User: Which surface of the target does this binder cover?

Model: It covers a patch of strands and neighboring loops, including the C-terminal tail, on threonylcarbamoyl-AMP synthase from Xylella fastidiosa. All structures and outcomes here are computed predictions, not measurements.

User: The target is: MATTLTLSEAVTALQQGGVIAYPTEAVWGLGCDPRQETAVHTLLNIKQRASGKGLILVTAELNTLQDWLDLDTLSPERLHEVQTSWPGPHTWVLPASTRAPHWITGHHNGLAVRISAHPLVSALCRAWNMALISTSANVAGQPPARRREDLDPSLLPHLAGIVDGPTGGLAQPTSIRDARSGHILRL

The starting 90-residue minibinder is: DELMEELYELFDEYKAAPESEKVALAKRLLKLMRKIYEKNKGKLKEEERKNIEGSLDEMQRLFEKYGGTFTKEMDDTINLLELQMVYAIN

Predicted complex (target, then binder):
Amino acid sequence: MATTLTLSEAVTALQQGGVIAYPTEAVWGLGCDPRQETAVHTLLNIKQRASGKGLILVTAELNTLQDWLDLDTLSPERLHEVQTSWPGPHTWVLPASTRAPHWITGHHNGLAVRISAHPLVSALCRAWNMALISTSANVAGQPPARRREDLDPSLLPHLAGIVDGPTGGLAQPTSIRDARSGHILRL
Amino acid sequence: DELMEELYELFDEYKAAPESEKVALAKRLLKLMRKIYEKNKGKLKEEERKNIEGSLDEMQRLFEKYGGTFTKEMDDTINLLELQMVYAIN
């Protein structure tokens, strides 16, 4: 069994480059400090997921990512649409600045971002005061966990800990849209 | 999976290329993206298929309209297609 963390213990684990599990809108997620390349690679290795794919960030406030974003390239109408969808279960691929880490953006000029309405995710992001990587808590190709007891035991030795709580009850993972074009990328 | 790695490598080449080479690279990208799409379209939701097919057709239309002249519209469309490959297929 992995250690259950308080929010302050989770912040410490994240600062130290640890990977944590936490509940989200639909399923359990894995997260780490997106600024630490080694933490991101550790997370991808746990999932057996190839590097170079775009990753999703969850945050409580968009300004935590201001240095990594180039929002001036969006029309005012598009930016308004993005901002009014949040907090909510909506991921947008936003224009990335040249300062966005390549281990987050992969091969794209975009940064996938969500401001979650899930109370525990919001509380964790506020305590952390930065964005978190957000990806499903499963090995690639395996079903995601909907309850803590559904977490694959093979993941547990690699986690710094678990922030425990219920998922938000959403039936499917969040949608992903491209902010520049408005096109839906994943339902 | 090997096709997606080819896509990433070709897209990196496209991004780094001078403007005089971008149309030729974009045409190579479009061919590869069609191949990836055809291999994977059976596992996509109908709306995802329509969106990708629309973008593939738009890129072809832009090549026919502008020929060898690189345009912002071509660049925007190829970048959208790449996101569609990543988030819908991969």

What happens with the binder mutations lysine 45 to serine and glutamate 82 to methionine?

Model: Computed binding is about unchanged, so the start remains the current lead. Ser45 loses the hydrogen bond to target Leu187's backbone, and Met82 loses the one to target His108, only grazing it and His107.

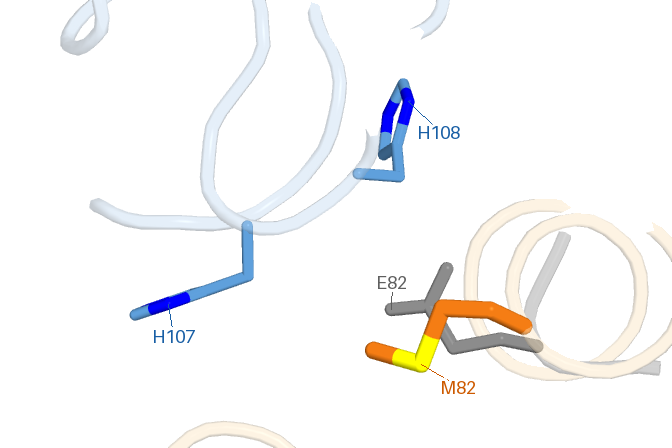
Glutamate 82 to methionine beside target His107 and His108, with the old side chain gray, the new orange and target residues blue. Throughout, dashed lines are the polar contacts of just the one model drawn; some don't hold up in repeat predictions, and the text doesn't count them.

User: And lysine 45 to methionine with asparagine 90 to glutamine?

Model: The predicted effect is neutral, and neither is kept. At the binder's end, Gln90 gains hydrogen bonds to target Arg49, Gly52 and Lys53, perhaps offsetting the bond lost at loop position 45.

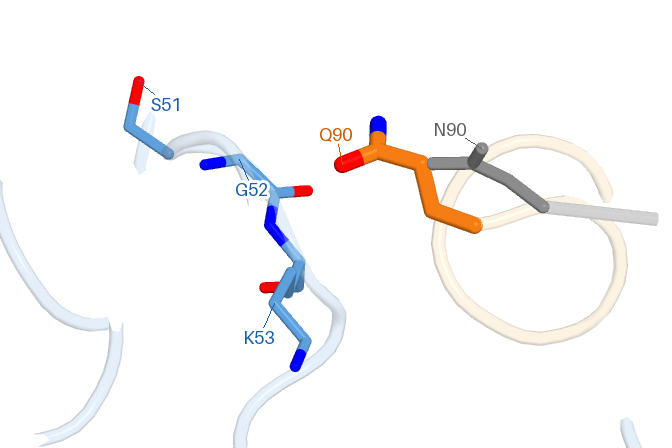
Asparagine 90 to glutamine beside target Ser51, Gly52 and Lys53.

User: Lysine 45 to isoleucine with glutamate 82 to tyrosine?

Model: This design roughly ties with the start, which stays. Ile45 rests against target Leu187, and Tyr82 against target His107 and His108, apparently an even trade of hydrogen bonds for packing.

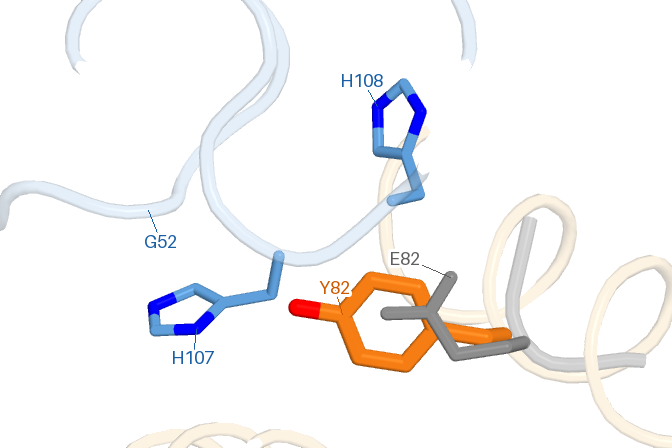
Glutamate 82 to tyrosine near target Gly52, His107 and His108.

User: What about tyrosine 8 to leucine with asparagine 90 to glutamine?

Model: The pair is predicted to be harmless, but isn't adopted. Leu8, in helix 1, still meets target His107 and adds Gly52. This time Gln90 only brushes the target, so its earlier hydrogen bonds seem context dependent.

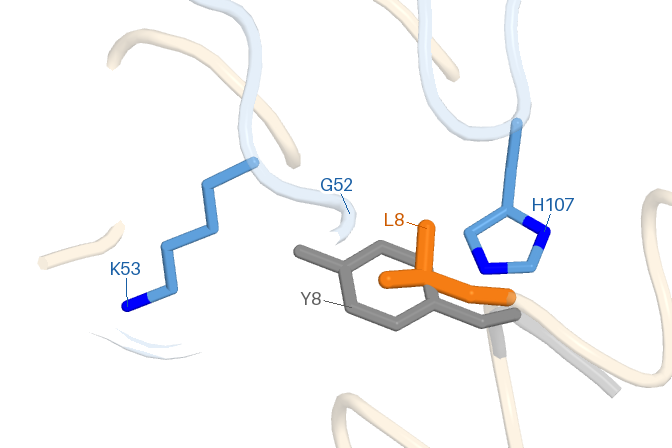
Tyrosine 8 to leucine near target Gly52, Lys53 and His107.

User: Lysine 15 to leucine with glutamine 84 to isoleucine?

Model: Computed binding goes up, making this the current lead. In helix 4, Ile84 packs against target Leu185, which glutamine hardly reaches. Leu15 gives up a hydrogen bond to target His107's backbone, so the hydrophobic contact is the likelier cause, though neither mutation is tested alone.

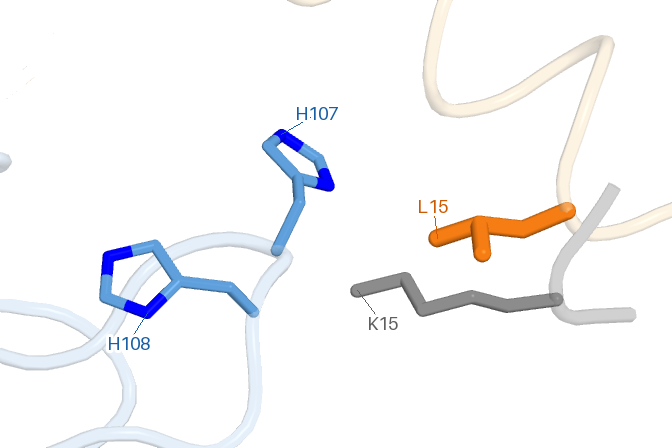
Lysine 15 to leucine beside target His107 and His108.

User: Glutamate 82 to phenylalanine with alanine 88 to isoleucine?

Model: The predicted effect is negative, so the current lead stands. Phe82 lies against target His107 and His108, and Ile88 against target Leu185 and Arg186. Losses elsewhere, including a hydrogen bond that binder Lys45 makes to target Gln172 in the current lead, may outweigh that packing.

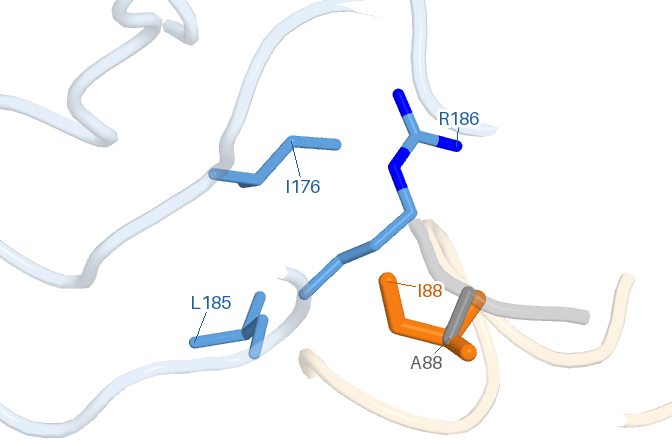
Alanine 88 to isoleucine near target Ile176, Leu185 and Arg186.

User: How about leucine 15 back to lysine, aspartate 75 to asparagine and isoleucine 84 to phenylalanine?

Model: Together they are computed to be favorable, and all carry forward. Lys15 regains its bond to target His107's backbone, Phe84 offers target Leu185 a larger hydrophobic face, and Asn75 makes no lasting contact. Their contributions can't be separated.

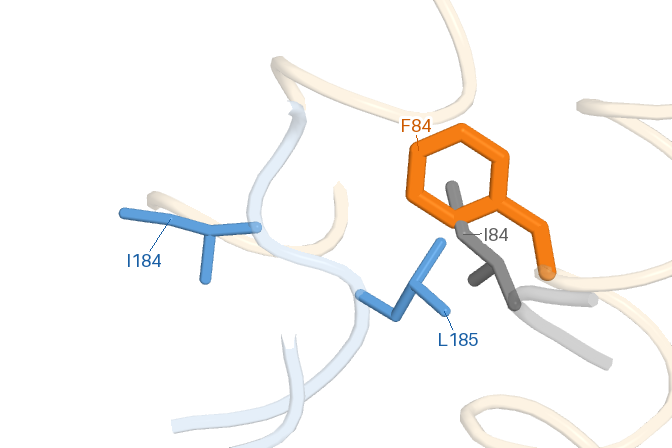
Isoleucine 84 to phenylalanine beside target Ile184 and Leu185.

User: Lysine 45 to serine with alanine 88 to leucine?

Model: Computed binding goes down, and both are dropped. Leu88 reaches target Arg186, but binder positions 45 and 48 lose their hydrogen bonds to target Leu187, as binder Asp12 does with target His107. Those losses may explain the decline.

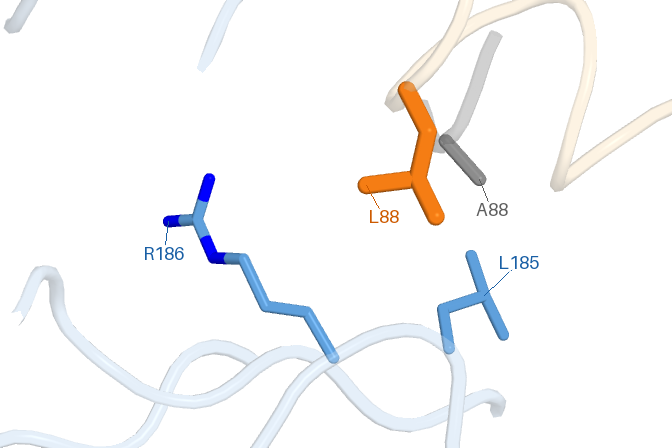
Alanine 88 to leucine beside target Leu185 and Arg186.

User: Tyrosine 87 to lysine with alanine 88 to methionine?

Model: This design is far inferior by the score and is discarded. The binder can no longer be placed reliably. In the current lead, Tyr87 nestles among target Gly54, Val93, His108, Ala112, Ile176 and Leu185 and hydrogen-bonds to His108. A charged lysine probably suits that largely hydrophobic pocket poorly, though Met88 may share the blame.

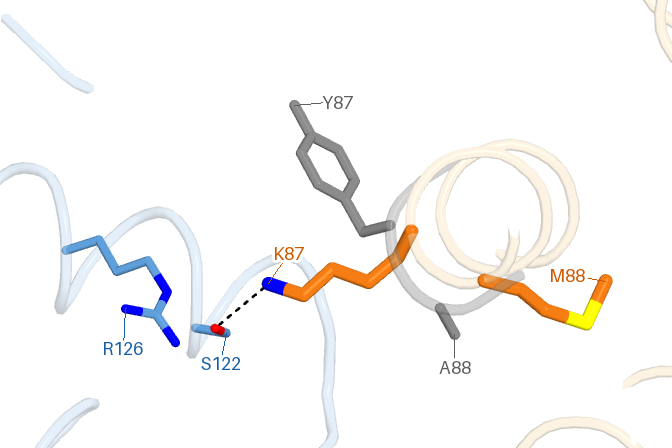
Tyrosine 87 to lysine and alanine 88 to methionine near target Ser122 and Arg126, with the old binder overlaid on the new pose.

User: Lysine 45 to leucine with valine 86 to glutamine?

Model: Computed binding holds level, so neither is retained. Gln86 hydrogen-bonds to target Gly52, Gly54 and His108, while Leu45 swaps a bond to target Leu187 for packing. The new bonds may only repay the cost of removing water from polar groups.

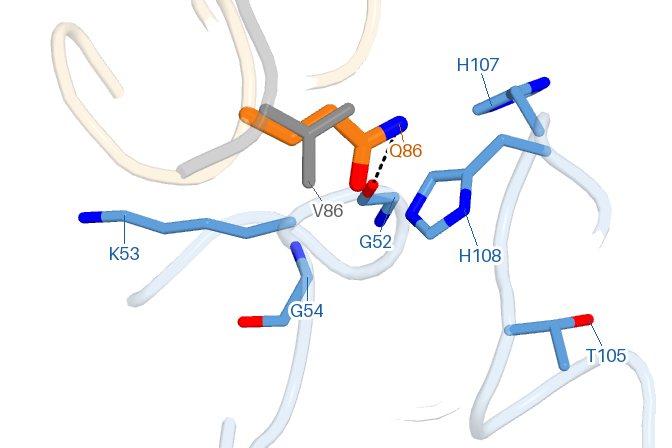
Valine 86 to glutamine among target Gly52, Lys53, Gly54, Thr105, His107 and His108.

User: What do glutamate 82 to phenylalanine and alanine 88 to isoleucine do on the current lead?

Model: Here they are predicted to be slightly helpful, and both are kept. Phe82 again covers target His107 and His108, and Ile88 meets target Leu185 and Arg186, where alanine offers little. Binder Val86 and Tyr87 also gain hydrogen bonds to the backbone of target Gly54 and Leu55, respectively. Having Phe84 nearby may alter how helix 4 settles, but positions 15 and 75 also differ from the earlier attempt.

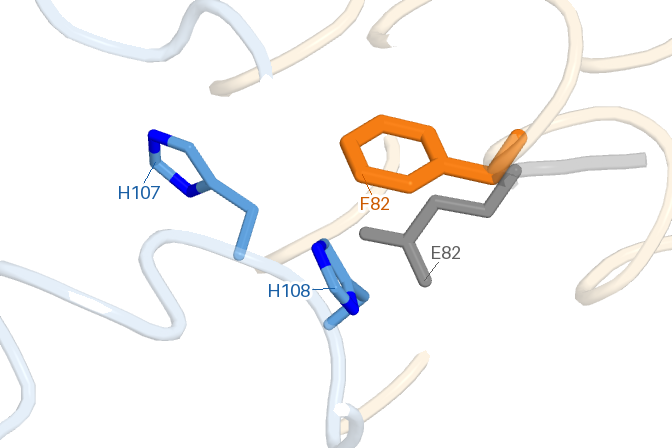
Glutamate 82 to phenylalanine beside target His107 and His108.

User: Lysine 39 to glutamate, isoleucine 52 to alanine and serine 55 to valine?

Model: The predicted effect is negligible, leaving the current lead in place. These positions in binder helices 2 and 3 have no persistent target contact before or after.

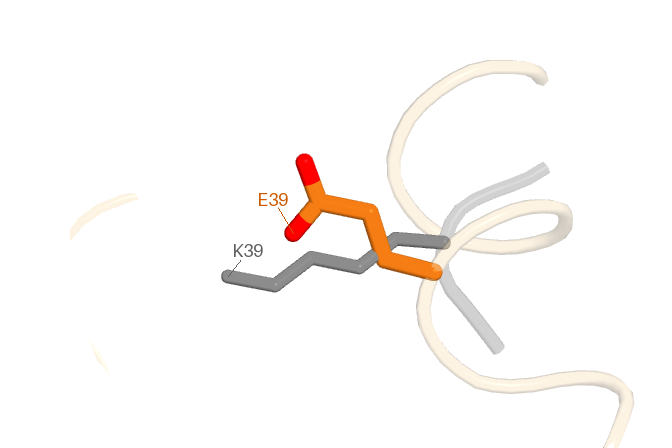
Lysine 39 to glutamate, with no target residue close enough to draw.

User: Leucine 29 to methionine, serine 55 to valine and glutamate 58 to lysine?

Model: They are computed to be neutral and aren't kept. Val55 now touches target His183, while Met29 and Lys58 stay off the interface. Lost bonds to the backbone of target Gly52, Gly54 and Leu55 may cancel any gain.

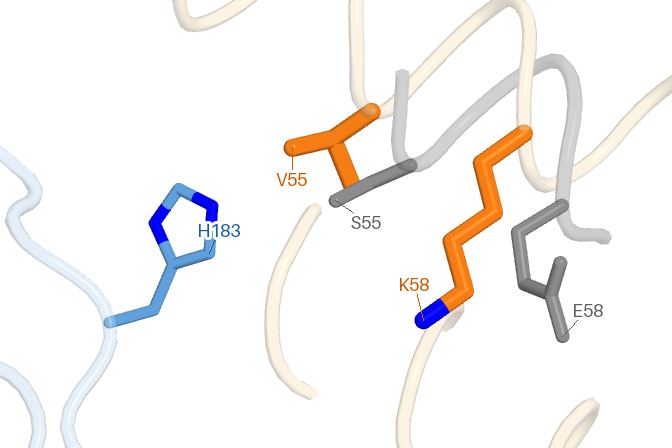
Serine 55 to valine and glutamate 58 to lysine, with target His183.

User: Lysine 39 to glutamate with leucine 56 to methionine?

Model: Computed binding hardly moves, and the current lead stays. Neither position engages the target. A salt bridge appears between binder Asp76 and target Arg180, but binder Lys72 brings a like charge near that arginine, possibly countering it.

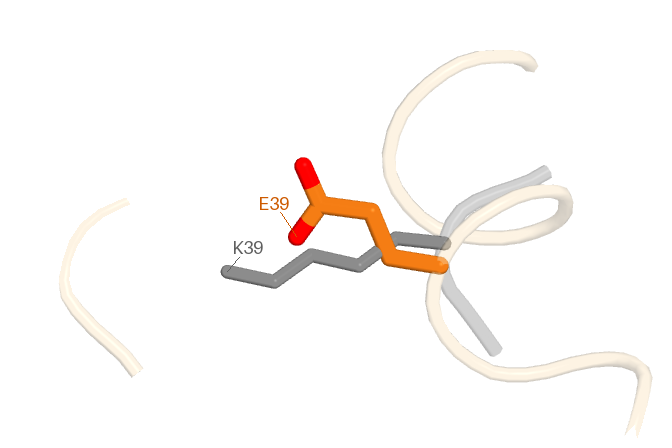
Lysine 39 to glutamate, with no target residue within drawing range.

User: Aspartate 12 to threonine, lysine 45 to threonine and asparagine 90 to serine?

Model: This combination is predicted to be harmful and is set aside. Thr12 loses the hydrogen bond to target His107 and Thr45 the one to target Gln172, while Ser90 still contacts target Lys53. Several other designs tolerate replacing Lys45, which points tentatively to position 12.

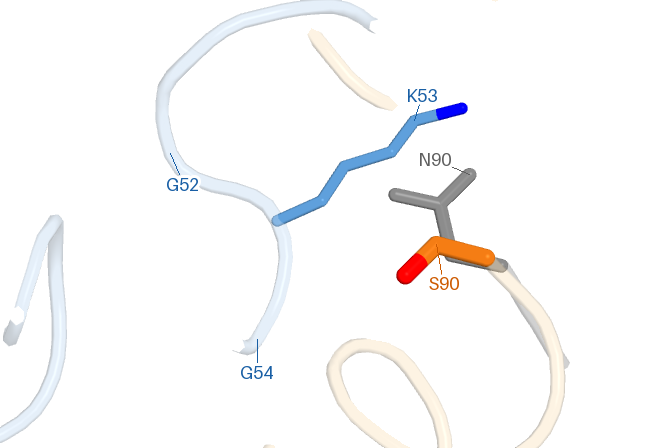
Asparagine 90 to serine beside target Gly52, Lys53 and Gly54.

User: Which design is best overall?

Model: The one combining aspartate 75 to asparagine, glutamate 82 to phenylalanine, glutamine 84 to phenylalanine and alanine 88 to isoleucine. It is far superior to the start by the score, with a confidently predicted interface.

Its sequence is: DELMEELYELFDEYKAAPESEKVALAKRLLKLMRKIYEKNKGKLKEEERKNIEGSLDEMQRLFEKYGGTFTKEMNDTINLLFLFMVYIIN

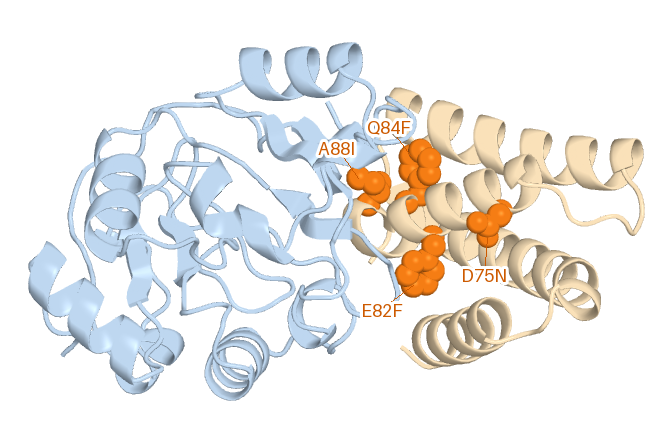
The final complex, with the target pale blue, the binder pale orange and side chains that differ from the start as orange spheres.

User: What does this target want from a binder?

Model: The predictions favor a hydrophobic face on binder helix 4. Leu83 and Tyr87 sit against target Val93 and His108, with the tyrosine also supplying hydrogen bonds. A large nonpolar residue at 84 appears to suit target Leu185, while Phe82 and Ile88 together help slightly, and in only one background.

At the edge, they favor polar partners for target His107, namely binder Asp12 and Lys15, though the lysine can be traded away. Binder position 45 often tolerates substitution, and extra hydrogen bonds from glutamine at 86 or 90 bring no clear predicted gain. They argue against shedding several edge hydrogen bonds at once and, most strongly, against putting a charge in place of Tyr87, although that evidence comes from a double mutation.